# Side-chain swaps in a nanobody designed against OHCU decarboxylase

The target was 2-oxo-4-hydroxy-4-carboxy-5-ureidoimidazoline (OHCU) decarboxylase from Pseudomonadota.

Target sequence: MTVDSFNRLPEHQVRARLTDCCAAARWVDLMLARRPFRDAGDVARAARDAWMQMSTRDWLEAFAAHPRIGDIDSLREKYASTREMAGGEQAAVGGADVDTLREIGRLNREYENRFGFIFIVFASGKSAVEMLELLKARIDNTRDQELRNAAAEQLKITLLRLDRLVT

Starting nanobody, numbered sequentially along the chain: QVQLVESGGGLVQAGGTLKLSCAASGSTSFIFFMAWYRQAPGKQRELVASITFAGKTNYADSVKGRFTISKDNAENTLYLRMNSLKPEDTAVYYCKAEDFGIVSPADYWGQGTQVTVSS

Predicted structure:
Amino acid sequence: MTVDSFNRLPEHQVRARLTDCCAAARWVDLMLARRPFRDAGDVARAARDAWMQMSTRDWLEAFAAHPRIGDIDSLREKYASTREMAGGEQAAVGGADVDTLREIGRLNREYENRFGFIFIVFASGKSAVEMLELLKARIDNTRDQELRNAAAEQLKITLLRLDRLVT
Amino acid sequence: QVQLVESGGGLVQAGGTLKLSCAASGSTSFIFFMAWYRQAPGKQRELVASITFAGKTNYADSVKGRFTISKDNAENTLYLRMNSLKPEDTAVYYCKAEDFGIVSPADYWGQGTQVTVSS
């Protein structure tokens, strides 16, 4: 939708649309307080500025809104959906190897057990092998490092969703 | 830190074509916007074109249909193809990158490249 239309939407409708971009209620409140926006760039910068004001509790609220996916069929669907959000990097590489998807599922569960929140990654344009490599690289970090990494990835996800919503 | 280096400027006759490049190097967290700006003598710096991480483009009215912004993610390079150049396009052209990293968000600017369009 245009920025002008976004600025004129009733608050409850804008709140719903913003919550779909990022589920941290305080982030949504800060974004609502910034209306009216001058252009789509102003929306994106407001989103970053609001995210920089978030606490760990706000981050965890946003992370918890993402679905947990641990089985092979769900993992295949997740990566297909992620490709569509990324502007259509296609599956010309072919289907993901079953052993790779099983390992992603196992490490996702281990990640959540270790850190207390799910593995958050901006998956746009990434193959299952690349996702496995990212997960292996991050699972050995400290919890504080992973909170910051997940928060940075959540912002990328939020910005992509906003970029699709407002033109 | 990110460094931006522009190239491809020069002297061209009206109606001509130039292709500007901006090579980005250094440590990045998340470059969300990249853009070309220009500044003519005695004028304020103005946005020419921008591109988001997802590839969404925006153009100043004065260059729509003549200029094309694009990027090569593999080479971390921003481009501006300028067709049908006019004397009014004479300016120093600057590359900008906006890093949306949550630790140290920053704007980065190149040094600029001169474009001169003779009549």

All structures were computed, and every gain, loss or retention of binding was a prediction rather than a measurement.

(1) The first candidate swapped the nanobody's Lys56 to Arg and Asn58 to Tyr in CDR2, and Gly101 to His in CDR3. The modelled interface deteriorated sharply. Lys56 had formed a salt bridge with target Asp163 and hydrogen-bonded to the backbone of Asp163 and Val166, while Asn58 and Gly101 had no stable contacts. The candidate could not be placed reliably on the target, so its contacts offered no explanation. The starting design remained the current lead.

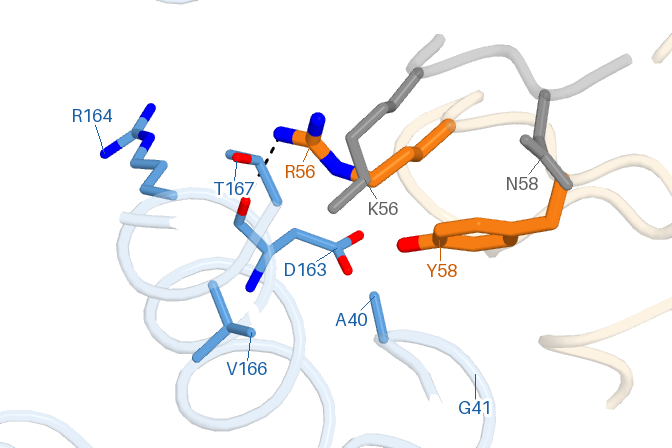
Lys56 to Arg and Asn58 to Tyr with target Asp163, Val166 and Thr167, showing old side chains in gray, new ones in orange and target residues in blue. The close-ups each come from a single predicted structure, whose polar contacts are dashed; some don't hold up in repeat predictions, and the text doesn't count them.

(2) Swapping Phe33 to Tyr in CDR1, Lys56 to Leu and Ile102 to Leu in CDR3 was expected to reduce affinity greatly. Phe33 had rested against target Gly41, Ala44 and Arg45, but Tyr33 made no lasting contact. Leu56 touched target Asp163 and Thr167 without the charge needed for a salt bridge. Leu102 kept the contacts with target Ala151, Ala152 and Leu155 and exchanged Trp59 for Trp51. The lost polar contacts at position 56 may have contributed, although no swap was isolated. None was kept.

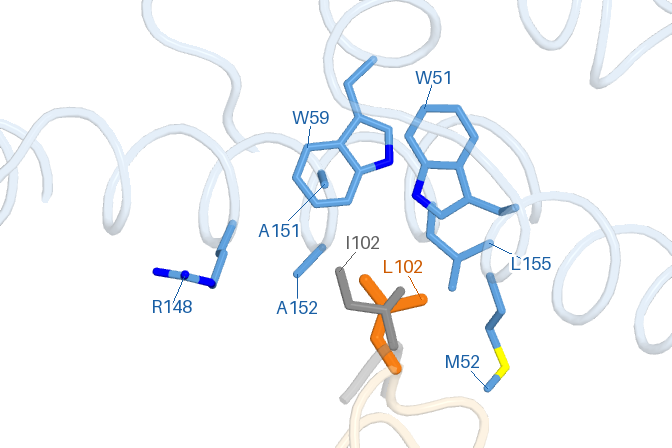
Ile102 to Leu among target Trp51, Trp59, Ala151, Ala152 and Leu155.

(3) With Phe30 to Ala alone, in CDR1, the modelled interaction became much weaker. The ring had lain against target Lys156 and Leu159, and without it no dependable binding pose emerged. A methyl group probably could not cover the nonpolar surface offered by the leucine and the lysine's hydrocarbon stem. Phe30 was retained.

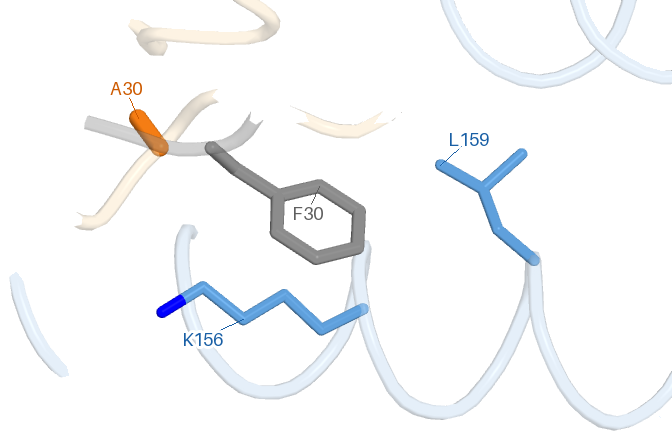
Phe30 to Ala beside target Lys156 and Leu159.

(4) The next candidate combined Phe33 to Met, Ala54 to Val in CDR2 and Lys56 to Arg. The modelled interface improved. Ala54 had only grazed target Leu160 and Asp163, whereas the larger Val54 packed against Leu160, a suitable hydrophobic partner. Arg56 preserved the salt bridge to target Asp163 but not the backbone hydrogen bonds, and Met33 merely brushed target Arg45. Elsewhere, the nanobody's Phe53 gained contact with target Leu159, and its Thr52 lost both packing and a hydrogen bond with Asp163.

Better hydrophobic packing by CDR2 may have outweighed these losses, but the gain could not be assigned to one swap. All three were carried forward as the current lead, which also showed that Arg56 could be tolerated despite candidate 1.

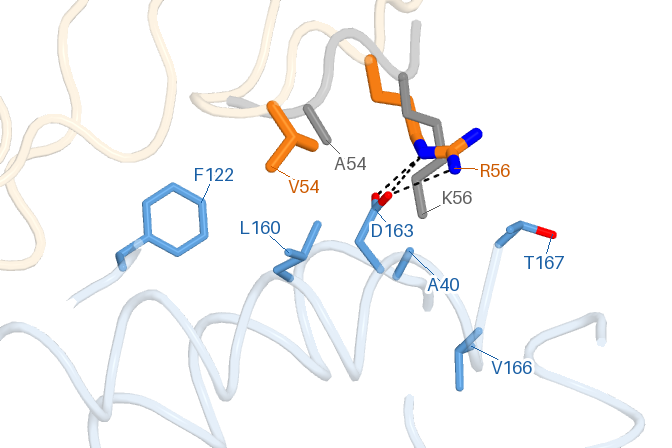
Lys56 to Arg and Ala54 to Val with target Phe122, Leu160, Asp163 and Val166.

(5) Asn58 to Tyr was combined with two CDR3 swaps, Phe100 to Leu and Val103 to Pro. The modelled interaction was far weaker than that of the current lead. Phe100 had packed against target Ala44, Arg45, Arg48 and Leu159, but the nanobody shifted and Leu100 lay against Leu155 and Lys156 instead. Tyr58 and Pro103, at previously unengaged positions, reached target Asp39 and Arg148, respectively. The nanobody's Phe32 and Glu98 picked up target Arg48, while Phe30 lost Leu159. Removing the ring at position 100 or constraining the loop with proline could have caused the shift. The swaps were discarded.

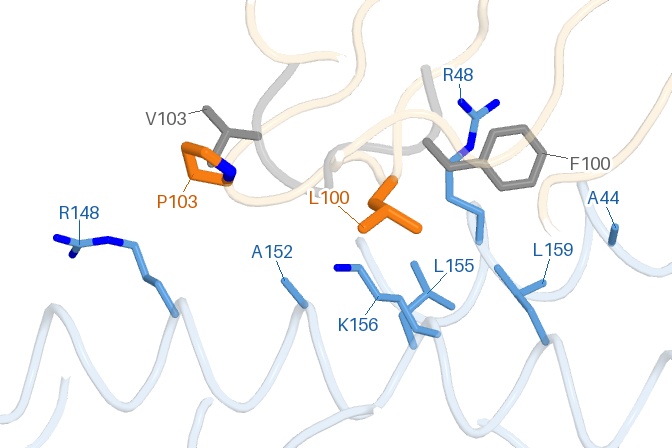
Phe100 to Leu and Val103 to Pro with target Ala44, Arg48, Arg148, Leu155 and Lys156.

(6) Asn58 to Tyr on its own left predicted affinity about the same. Neither side chain engaged the target consistently, so this position appeared to lie outside the working interface. The swap was not adopted. Its neutrality pointed to the CDR3 swaps in candidate 5 and, together with the tolerance of Arg56, cast suspicion on Gly101 to His in candidate 1.

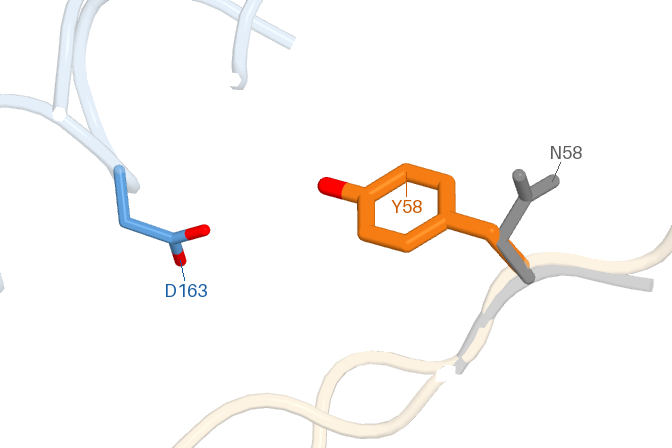
Asn58 to Tyr, shown with target Asp163.

(7) When Phe53 to Leu in CDR2 was paired with Glu98 to Thr and Phe100 to Tyr in CDR3, the modelled interface deteriorated severely. In the current lead, Phe53 contacted target Phe122, Lys156, Leu159 and Leu160, Glu98 formed a salt bridge with target Arg45, and Phe100 lay between Arg48, Leu159 and their neighbours on the target. The candidate removed a ring, removed a charge and added a hydroxyl at once. With no trustworthy pose, these effects could not be separated, and the lead was unchanged.

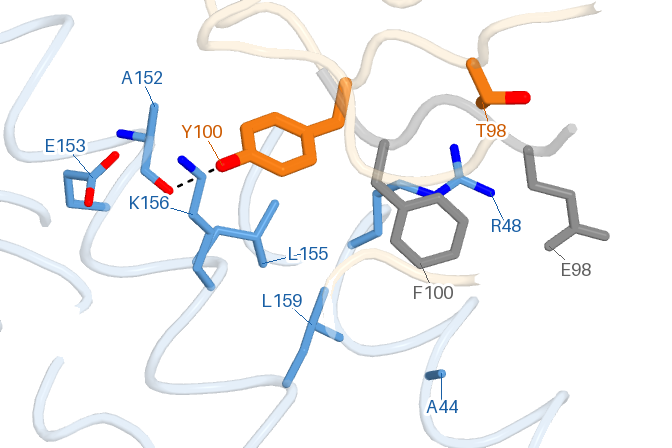
Phe100 to Tyr and Glu98 to Thr with target Ala44, Arg48, Leu155, Lys156 and Leu159.

(8) The CDR1 swap Ile31 to Leu was expected to reduce affinity. Neither residue held a contact with the target, so the contacts did not explain the result. The different branching may have altered the loop supporting the nanobody's Phe30 and Phe32. Ile31 was kept.

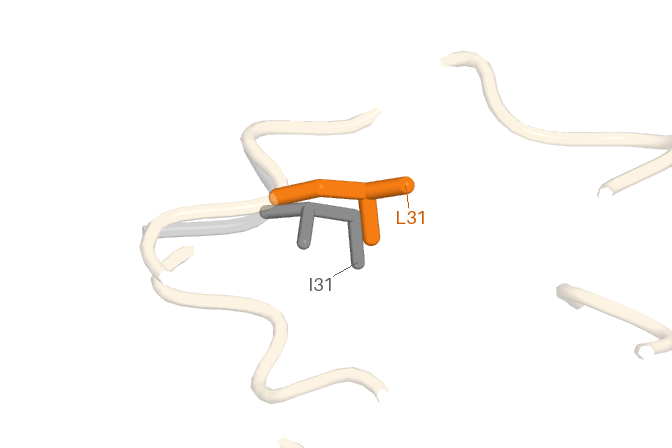
Ile31 to Leu, with no target residue close enough to be drawn.

(9) Phe100 to Trp made the modelled interaction stronger. Tryptophan contacted the same target residues as phenylalanine: Ala44, Arg45, Arg48 and Leu159. Its broader ring probably covered them more fully, and aromatic faces generally pack well against arginine side chains. The nanobody's Val54 also gained contact with target Asp163, while Phe32 lost Ala44. This candidate became the current lead.

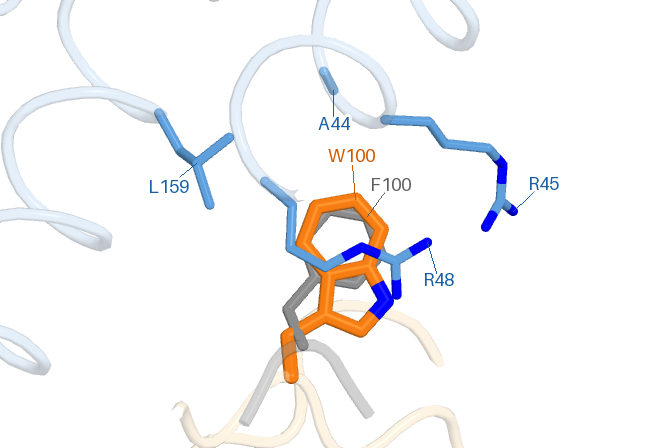
Phe100 to Trp among target Ala44, Arg45, Arg48 and Leu159.

(10) After Glu98 to Asp, predicted affinity was essentially unchanged. The shorter side chain kept its negative charge but no longer formed the salt bridge with target Arg45. That bridge therefore seemed to contribute little, as is common for ion pairs that compete with water. The current lead kept Glu98.

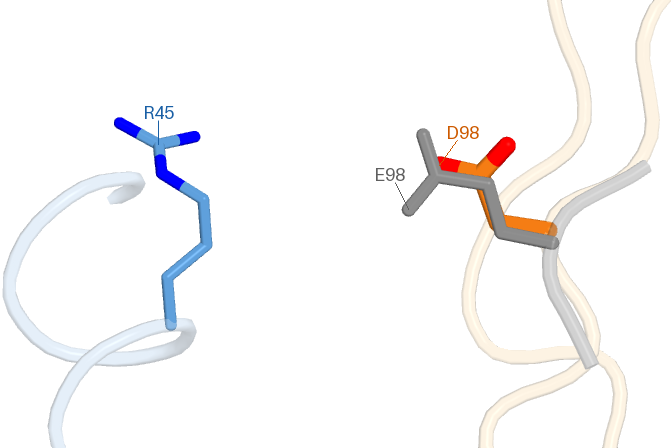
Glu98 to Asp, shown with target Arg45.

(11) The single swap Phe53 to Val was expected to reduce affinity drastically. Phe53 had packed against target Phe122, Lys156 and Leu159, and the valine candidate had no reliable pose. Although hydrophobic, valine probably lacked the reach and flat surface to span these residues. Loss of the same ring could also have accounted for candidate 7. The swap was rejected.

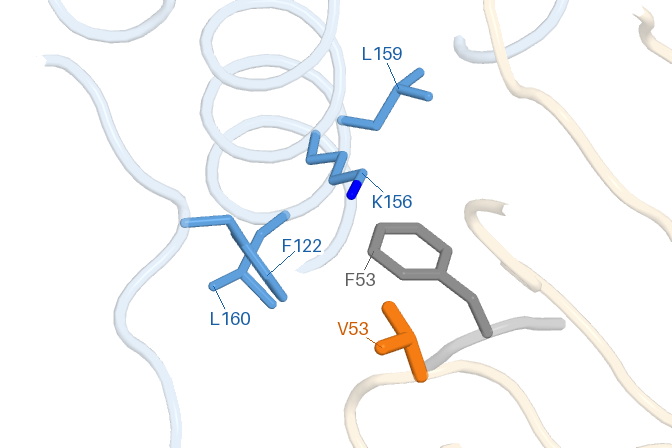
Phe53 to Val near target Phe122, Lys156, Leu159 and Leu160.

(12) Phe30 to Tyr, Phe53 to Ile and Trp100 to Phe together produced a far weaker modelled interaction. In the current lead, all three original rings met target Leu159, with Phe30 also covering Leu155 and Lys156. The candidate could not be positioned with confidence. Phe100 had supported a pose in earlier leads, so replacing Phe53 with another aliphatic residue was a likelier cause, though the effect of Tyr30 remained unknown. Nothing was carried forward.

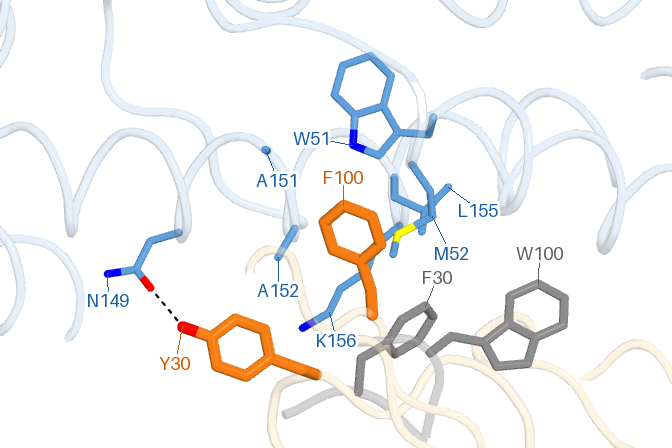
Trp100 to Phe and Phe30 to Tyr with target Trp51, Met52, Ala152, Leu155 and Lys156.

(13) Another candidate swapped Arg56 to Ser, Trp100 to Asp and Ile102 to Asp. The modelled interface deteriorated greatly, and no credible pose was obtained. Serine could not replace the salt bridge to target Asp163. Ile102 had occupied a largely nonpolar patch formed by target Met52, Trp59, Arg148, Ala151 and Ala152. Despite target arginines near both positions 100 and 102, burying carboxylates in place of hydrophobic side chains was probably costly. The individual effects were unresolved, and the current lead stood.

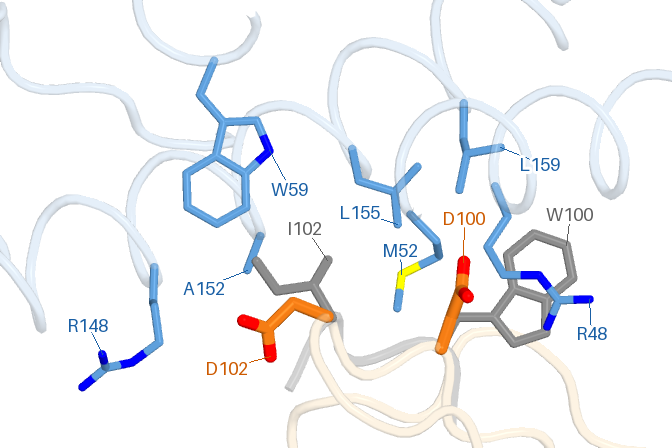
Ile102 to Asp and Trp100 to Asp, laid onto the earlier design's pose, with target Arg48, Met52, Trp59, Arg148 and Leu159.

(14) Ser29 to Val, in CDR1, was expected to reduce affinity substantially. Ser29 had made only marginal contact with target Lys156, whereas Val29 formed a hydrogen bond to it through the backbone. This added contact did not explain the loss. A branched side chain next to the nanobody's Phe30 may have disturbed the loop, and the swap was dropped.

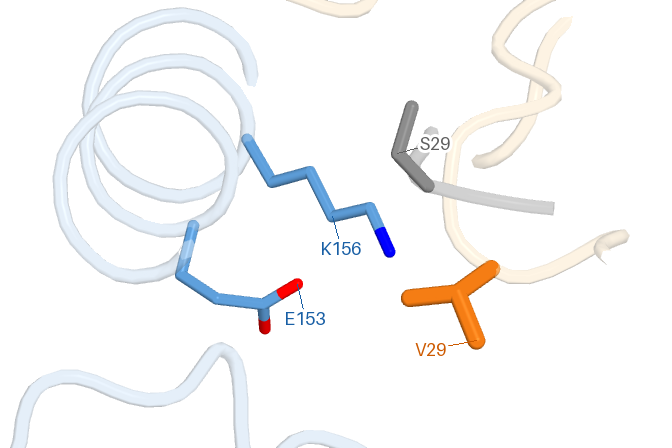
Ser29 to Val with target Glu153 and Lys156, the old binder laid onto the new pose.

(15) With Arg56 to Ser, Trp100 to Leu and Val103 to Pro, the modelled interaction became much weaker. The swaps removed the charge paired with target Asp163, the ring lying against Arg45 and Arg48, and a valine that only skimmed Arg148. No convincing pose remained. The result resembled candidate 5, which shared Leu100 and Pro103, but again no single swap could be blamed. The current lead was retained.

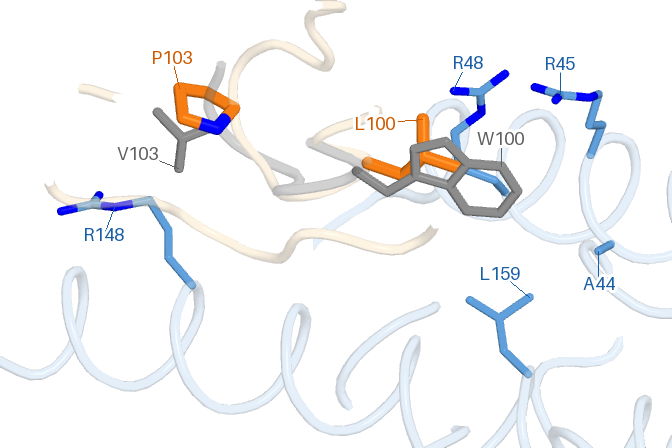
Trp100 to Leu and Val103 to Pro, laid onto the earlier design's pose, with target Ala44, Arg45, Arg48, Arg148 and Leu159.

Candidate 9 was the best design overall, carrying Phe33 to Met, Ala54 to Val, Lys56 to Arg and Phe100 to Trp. Its interface was predicted with confidence, and its modelled interaction was far stronger than that of the starting nanobody.

Final sequence: QVQLVESGGGLVQAGGTLKLSCAASGSTSFIFMMAWYRQAPGKQRELVASITFVGRTNYADSVKGRFTISKDNAENTLYLRMNSLKPEDTAVYYCKAEDWGIVSPADYWGQGTQVTVSS

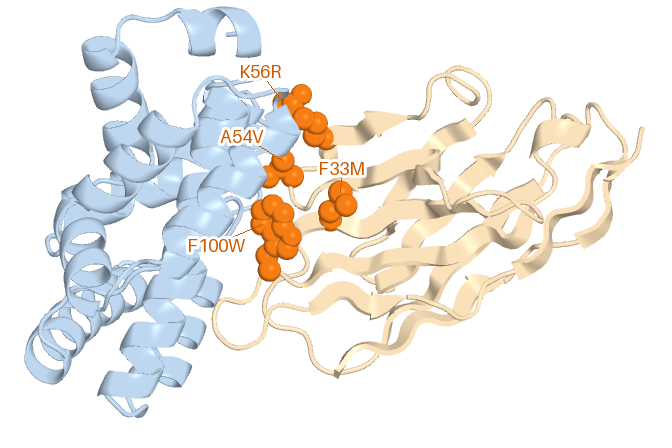
The whole final complex, with the target in pale blue, the nanobody in pale orange and the side chains that differ from the start as orange spheres.

The predictions favored a binder that surrounded Leu159, on the target's largely helical binding face, with aromatic side chains. Nanobody Phe30 covered target Leu155 and Lys156, Phe53 reached Phe122, and Phe32 also met Leu159. At position 100, tryptophan was preferred over phenylalanine against target Ala44, Arg45 and Arg48. The best design also placed hydrophobic Ile102 by target Met52 and Trp59, Val54 against Leu160 and a positive charge at position 56 opposite Asp163, although these were never varied alone. Position 58 and the salt bridge from Glu98 appeared to matter little.

The clearest swaps to avoid were those that shrank Phe30 or Phe53, followed by Ser29 to Val and Ile31 to Leu, which were unfavorable despite little original contact. Uncharged residues at position 56, acidic residues at 100 and 102, leucine at 100, histidine at 101 and proline at 103 were also disfavored, but only as parts of combinations.